Refining a minibinder against ribosomal protein bS6

Our starting design is a small helical protein of 69 residues, lying across the β-sheet of its target, the small ribosomal subunit protein bS6. Every structure and every effect on binding described here is computed, and none is measured.

The target sequence is: MNKYELAVVISGKLEEDDKNAVLGKVKDLVERFDGKITSVDEQGKKRFAYEVAKMKEGYYNFIHFEAEANVPAEIESRIRIMDNVVRYLIVVDDVEAPAPKAEKPAENAETEAAE

The starting binder is: GLSMAERIRLLARIAERRGYSAPDAEWAAERILERYRRYPRISEERLVAYAAFLLEIPDEEEIRSILRQ

The predicted pose of the binder on its target:
């Protein structure tokens, strides 16, 4: 089992309800291949750094999940053709910075920042 | 030399000059830096891909060059 982050940009032309439906399809896709979603970080509508296909903004979402190593490729092959997904990236969540001891994460901000 | 934080913010300024609002570029820079700090063993290749994705800079070699400053 490896840890991954799926970053997905959903068309900024969609209203919230339609955007939520697309996000739901993406989450269902991850789970269809036995990915275990650990968090979903919805960052809202953001402007692109430069104009892409005359679209200047999109909804940025970051889905953290755990899965077998073959799962990212399965997700990518399907998400590539999914309507209203503008861009996506799956990144491996590498080993986190070690905590100094077994404490709540909030008390260890400096270790989370890792040098 | 420049710190990694300074290099990532330089990337954000480049993206900003390409016609994007400062808040979106600043948000992207902070997210890239957060990933770097959380995962200190992240490979350069992965950090470059993440930065290219968030800042929408198509030339990964340009990003790599700046991060090596």
């Amino acid at each position: 089992m490896n840890k991954y982050e799926l970053a997905v940009v959903i068309s900024g032309k969609l209203e919230e309800d339609d955007k939520n439906a697309v996000l739901g399809k993406v989450k269902d896709l991850v789970e269809r291949f036995d990915g275990k979603i650990t968090s979903v970080d919805e960052q809202g509508k953001k402007r692109f750094a430069y104009e892409v296909a005359k679209m200047k903004e999109g909804y940025y979402n970051f889905i953290h999940f755990e899965a077998e190593a073959n799962v990212p490729a399965e997700i990518e092959s399907r998400i590539r053709i999914m309507d209203n997904v503008v861009r996506y990236l799956i990144v491996v969540d590498d080993v986190e910075a070690p905590a100094p001891k077994a404490e709540k994460p909030a008390e260890n901000a400096e270790t989370e920042a890792a040098e | 030399g420049l710190s990694m934080a300074e290099r990532i913010r330089l990337l954000a300024r480049i993206a900003e000059r390409r016609g994007y609002s400062a808040p979106d570029a600043e948000w992207a820079a902070e997210r890239i830096l957060e990933r770097y700090r959380r995962y200190p063993r992240i490979s350069e290749e992965r950090l470059v891909a993440y930065a290219a994705f968030l800042l929408e800079i198509p030339d990964e070699e340009e990003i790599r060059s700046i991060l090596r400053q």

The binder's second and third helices provide most of the contact. From the second, Trp27 lies against the target's Gln43, Lys46, Tyr60 and Phe62, while Arg31 forms a salt bridge with the target's Asp41, and Arg35 does so with its Glu5 and Asp93. From the third, Phe53 settles among the target's Ala7, Val9, Arg87, Tyr88 and Leu89. To one side, the binder's Tyr20 and Glu56 meet the target's loop from Phe48 to Tyr50, and the binder's Asp24 holds the strand just before it.

Each trial edits the best binder so far, which we call the reference, and is compared with it.

We begin with Arg31Leu, and there is reason to expect that it makes binding weaker. Leucine keeps the contact with the target's Phe62 and adds Gln43, but cannot form the salt bridge to Asp41. The binder's Arg35 also loses its bridge to the target's Asp93. The inference is that this acidic patch is better served by a positive charge than by hydrophobic contact alone.

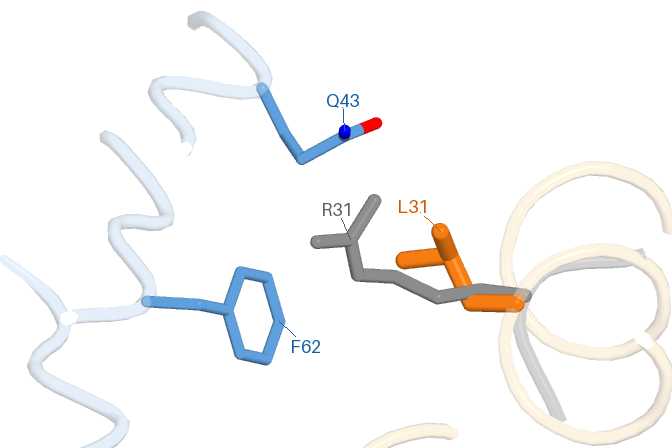
Arg31Leu beside the target's Gln43 and Phe62, with the old binder laid onto the new pose, the old side chain gray, the new one orange and the target's residues blue. Each close-up shows one of several predicted models, with close polar atoms joined by dashes; the text counts only contacts that most of the models share.

Taken together, Arg38Lys, Arg46Phe and Ala52Ser appear, in the prediction, to disfavor binding. Position 38 has no lasting contact either way, and position 52 still only grazes the target's Arg87. Phe46 rests on the target's Val91, a reasonable hydrophobic pairing, but the binder moves, and its Arg35 loses that same valine. We cannot say which edit is responsible.

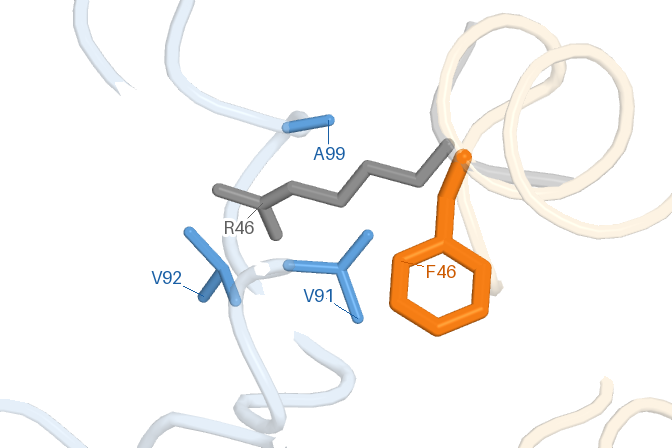
Arg46Phe near the target's Val91, Val92 and Ala99, with the old binder laid onto the new pose.

After Arg38Phe, the binder is predicted to bind more loosely. Where the arginine had no regular partner, the ring merely brushes the target's Val95. Meanwhile the binder repositions, its Asp24 letting go of the target's Lys46 and Arg47, and its Tyr20 of the target's Ala49. The cost seems to be paid far from the edit.

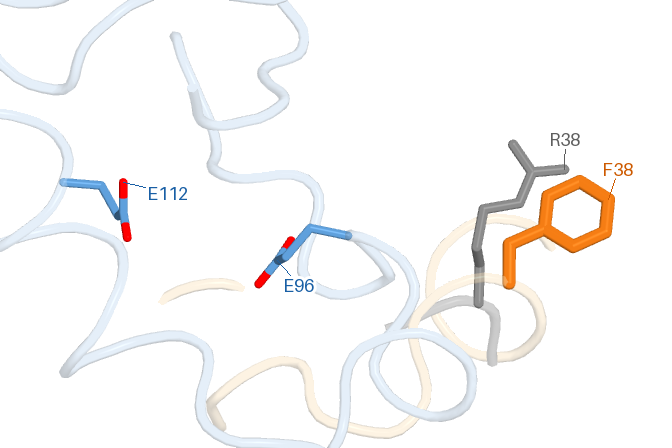
Arg38Phe with the target's Glu96 and Glu112.

One would expect the variant with Arg38Leu, Pro40Asp and Glu56Ala to bind much more weakly than the reference. The model cannot place it reliably, so we have no new contacts to read. Of the replaced residues, only Glu56 engaged the target, lining its loop and bonding to its Tyr60 and Arg87. Alanine is too short for that, though the other edits may matter too.

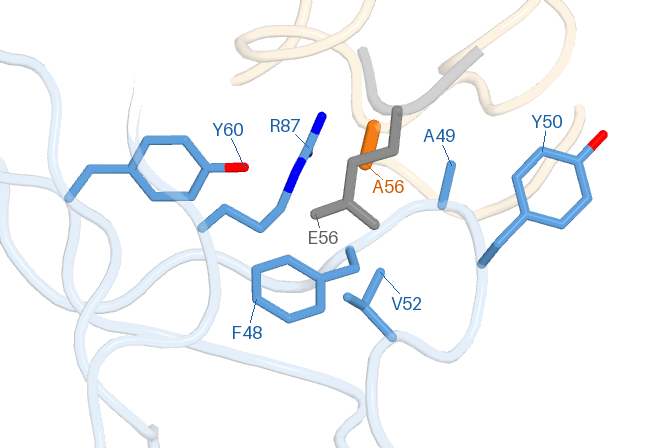
Glu56Ala with the target's Phe48, Ala49, Tyr50, Val52, Tyr60 and Arg87.

Next the binder is altered by Pro40Gly, Glu56Arg and Pro58Trp. Its predicted grip is thereby greatly loosened. Arg56 puts a positive charge beside the target's Arg87, where there had been a salt bridge, and Trp58 loses the proline's contact with the target's Tyr50. Position 40 stays out of contact. Repulsion is a plausible contributor, as is added flexibility from removing both prolines.

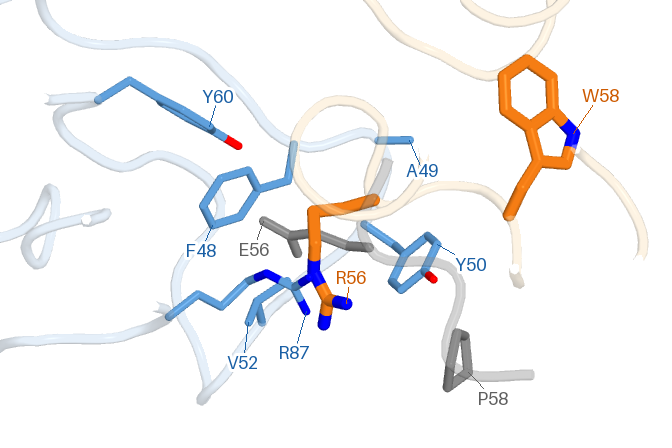
Glu56Arg and Pro58Trp with the target's Phe48, Ala49, Tyr50, Val52, Tyr60 and Arg87.

There is reason to expect that Phe53Leu weakens binding. Leucine still reaches the target's Ala7, Val9, Arg87 and Tyr88, and picks up Tyr60, but it gives up Leu89 and the backbone hydrogen bond to Arg87. Since this edit comes alone, we can infer that hydrophobicity is not enough here, and that the larger, flat ring fits the site better.

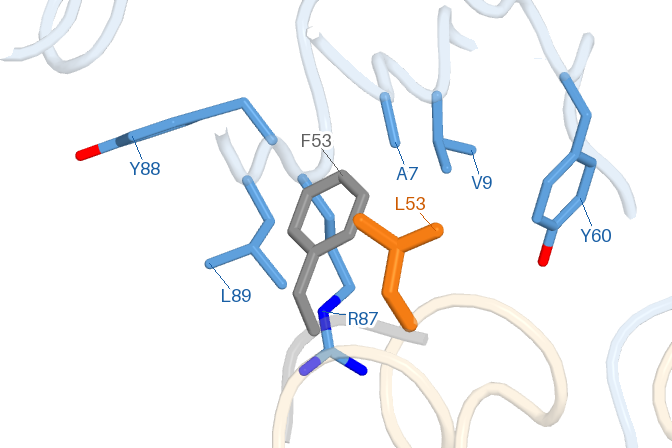
Phe53Leu among the target's Ala7, Val9, Tyr60, Arg87, Tyr88 and Leu89.

As a group, Ala15Val, Tyr20Trp and Pro40Lys are computed to disfavor binding. Tyr20 lay along the target's Phe48, Ala49 and Tyr50, with a hydrogen bond to the Ala49 backbone; tryptophan retains only Phe48. Val15 stays off the target, and Lys40 just skims its Glu96. The binder's Asp24 again loses its hold, perhaps because the bulkier ring nearby fits poorly.

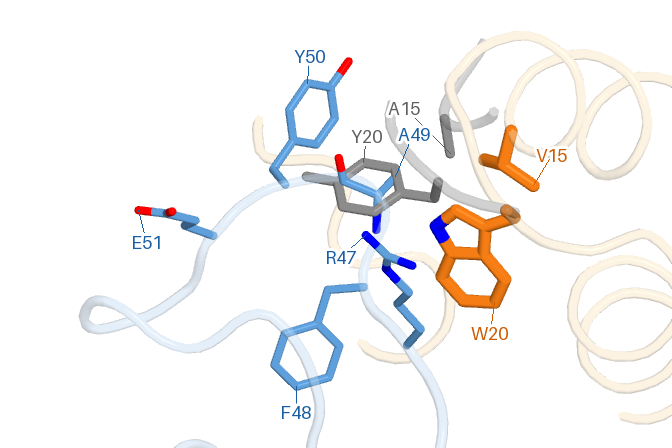
Tyr20Trp and Ala15Val, with the target's Arg47, Phe48, Ala49, Tyr50 and Glu51.

After Ile42Ser, Phe53Ser and Leu55Phe, the binder likely binds far more loosely. No dependable arrangement of the complex emerges. Ile42 had no lasting contact and Leu55 only grazed the target's Ala49, so suspicion falls on Ser53, which is small and polar where a ring covered hydrophobic surface. The other edits could also disturb the binder's own fold.

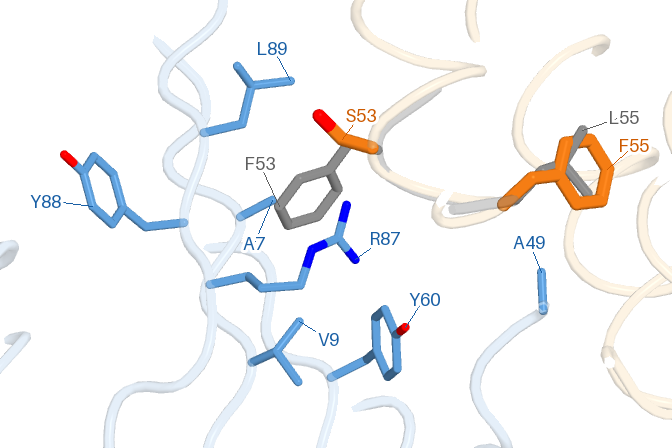
Phe53Ser and Leu55Phe laid onto the earlier design's pose, with the target's Ala7, Val9, Ala49, Tyr60, Arg87, Tyr88 and Leu89.

With Arg38Gln, Arg46Tyr and Phe53Leu, one would expect much weaker binding than the reference gives. Again the binder's position is uncertain. Leu53 alone brought a smaller setback, so replacing the arginines probably adds to it. They had little contact with the target, and the contacts do not tell us why they would matter.

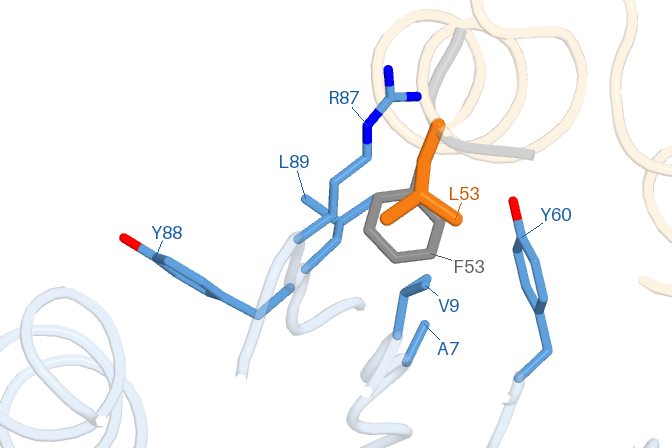
Phe53Leu with the target's Ala7, Val9, Tyr60, Arg87, Tyr88 and Leu89.

Now the edits are Trp27Gln, Arg35Tyr and Pro58Asn, and the modelled grip is greatly loosened. This complex, too, is left unresolved. Glutamine lacks the broad ring that covered the target's Tyr60 and Phe62, tyrosine lacks the charge that paired with its Glu5 and Asp93, and the proline that met its Tyr50 is gone. Any of these could contribute.

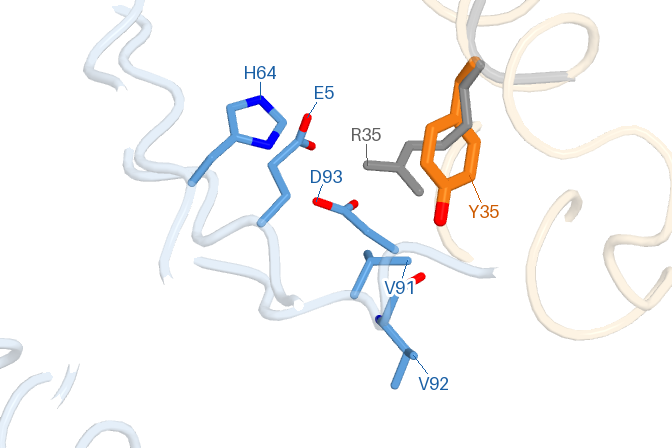
Arg35Tyr laid onto the earlier design's pose, with the target's Glu5, His64, Val91, Val92 and Asp93.

For Arg37Tyr, we have reason to expect weaker binding. Neither side chain stays in contact with the target. Yet the binder shifts, and although its Tyr50 gains the target's Phe62, its Tyr20 and Asp24 suffer the same losses as with Arg38Phe. The contacts do not show how the edit causes this.

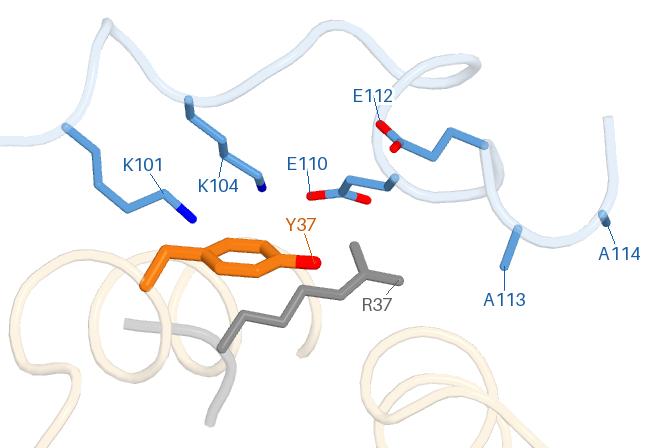
Arg37Tyr with the target's Lys101, Lys104, Glu110, Glu112, Ala113 and Ala114.

Taken on its own, Pro40Met appears in the model to disfavor binding. This loop position has no settled partner before or after. The binder moves, bringing its Pro23 against the target's Lys46, while its Asp24 releases Lys46 and Arg47. Proline restricts the backbone, so it may help by shaping the loop between the main binding helices.

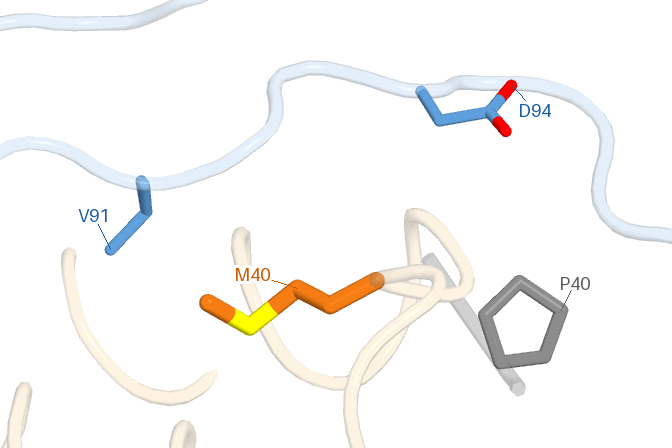
Pro40Met with the target's Val91 and Asp94, the old binder laid onto the new pose.

After Asp24Tyr, Pro40Tyr and Ile57Trp, the binder is expected to bind far more loosely. Tyr24 keeps the target's Lys46 and reaches its Phe48 and Tyr60, and Tyr40 finds its Ala97 and Pro98, while position 57 remains unengaged. But the hydrogen bond from position 24 to the target's Arg47 backbone disappears, as does that from the binder's Tyr50 to the target's Glu5. The added aromatic contact apparently does not compensate.

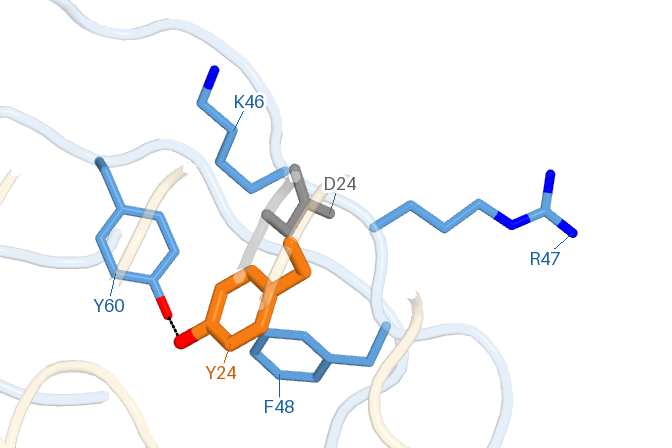
Asp24Tyr with the target's Lys46, Arg47, Phe48 and Tyr60.

One would expect the Asp24Glu variant to bind much more tightly than the reference. Glutamate makes the same contacts as aspartate, lying against the target's Lys46 and hydrogen bonding to the Arg47 backbone. Elsewhere, the binder's Tyr50 settles against the target's Glu5, while its Glu56 loses the bonds to the target's Tyr60 and Arg87, so those are evidently dispensable. The extra methylene may let the acid reach this basic stretch more comfortably, although the contacts hardly explain so large a gain. This variant becomes the reference.

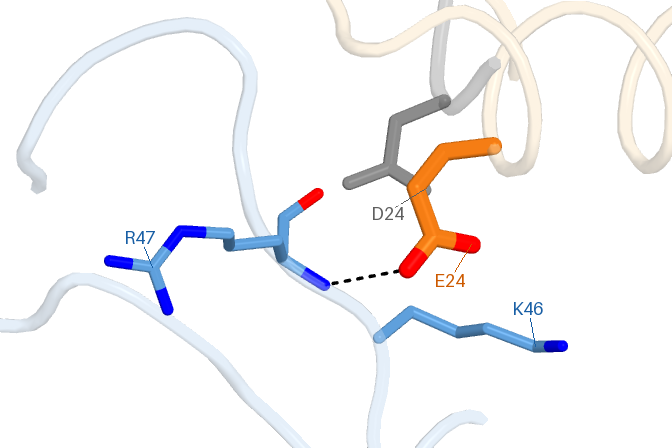
Asp24Glu beside the target's Lys46 and Arg47.

The binder is then altered by Ile14Leu, Ser21Pro and Ile63Val, and its computed grip is tightened. Positions 14 and 63 remain off the interface. Pro21 rests against the target's Arg47, where serine had no regular contact, and the binder's Glu24 now lies against that arginine too. Proline may stiffen the loop in a useful shape, but its effect is not isolated. All three edits are carried forward.

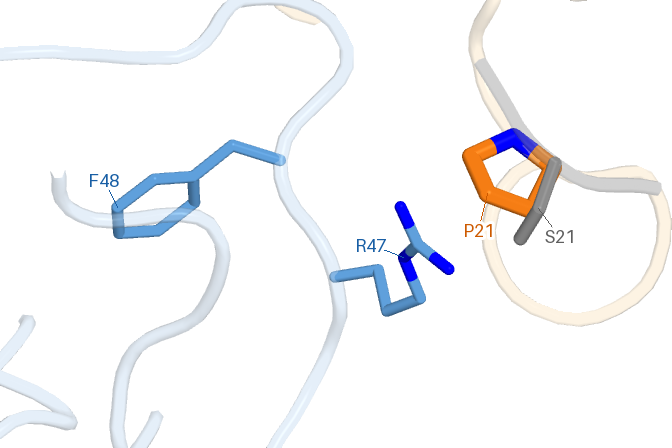
Ser21Pro with the target's Arg47 and Phe48.

There is reason to expect that Tyr20Leu, Ile42Gln and Arg46Asp together make binding stronger. In this reference Tyr20 contacts only the target's Ala49, and leucine does the same. Gln42 brushes the target's Val92. Arg46 leaned on that valine, whereas Asp46 hydrogen bonds to its backbone and lies against Val91. As the binder resettles, its Arg41 pairs with the target's Asp94, its Tyr39 meets the target's His64, and its Ala49 meets the target's Leu89. A short acid seems to suit this strand edge, though the credit belongs to the set, which joins the reference.

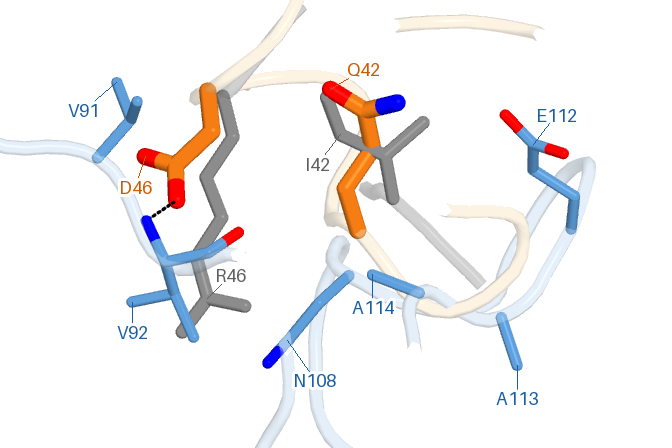
Arg46Asp and Ile42Gln with the target's Val91, Val92, Asn108, Glu112, Ala113 and Ala114, the old binder laid onto the new pose.

Taken together, Glu24Ile, Ser43Ala and Phe53Tyr are predicted to disfavor binding strongly. Ile24 keeps the target's Lys46 but loses the hydrogen bond and the salt bridge that Glu24 by now makes with Arg47. Tyr53 no longer meets the target's Ala7 and Val9, perhaps because its hydroxyl is unwelcome there. Position 43 stays out of contact, and the displaced binder loses its bridge to the target's Asp94. With both anchors changed at once, we cannot divide the blame.

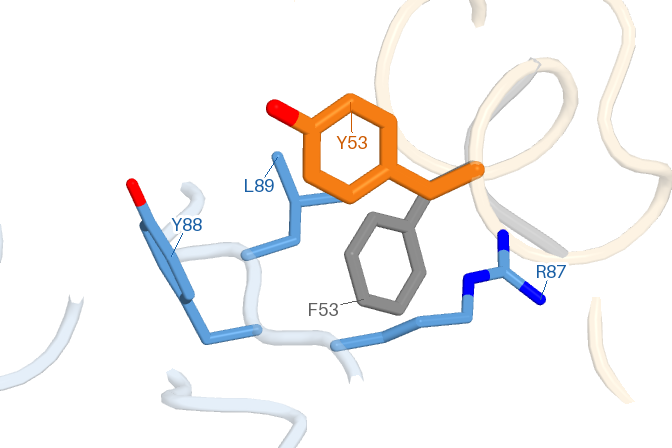
Phe53Tyr with the target's Arg87, Tyr88 and Leu89, the old binder laid onto the new pose.

The best design therefore carries Ile14Leu, Tyr20Leu, Ser21Pro, Asp24Glu, Ile42Gln, Arg46Asp and Ile63Val. Its interface is modelled with confidence, and it is predicted to bind far better than the start.

Its sequence is: GLSMAERIRLLARLAERRGLPAPEAEWAAERILERYRRYPRQSEEDLVAYAAFLLEIPDEEEVRSILRQ

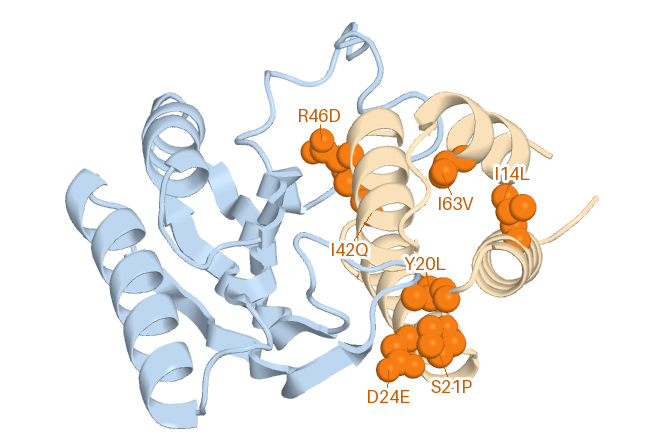
The whole final complex, with the target pale blue, the binder pale orange and the side chains that differ from the start as orange spheres.

So what does this target want? The predictions favor a hydrophobic center: phenylalanine at binder position 53, over the target's Ala7, Val9 and Leu89, with Trp27, Tyr50 and Leu54 covering the sheet around the target's Phe62. Of these, only position 53 is tested alone. Around that center they favor complementary charges, with glutamate at 24 facing the target's Lys46 and Arg47, and arginines at 31, 35 and 41 facing its acidic side chains. Proline at 21, against the target's Arg47, and aspartate at 46, at the backbone of its Val92, belong to favored combinations.

They count against shrinking Phe53 or making it polar, against trading the charge at 24 or 31 for a hydrophobic side chain, and, less directly, against a positive charge at 56 beside the target's Arg87. They also favor keeping Arg37, Arg38 and Pro40, whose replacement weakens predicted binding even though they have no lasting contact with the target.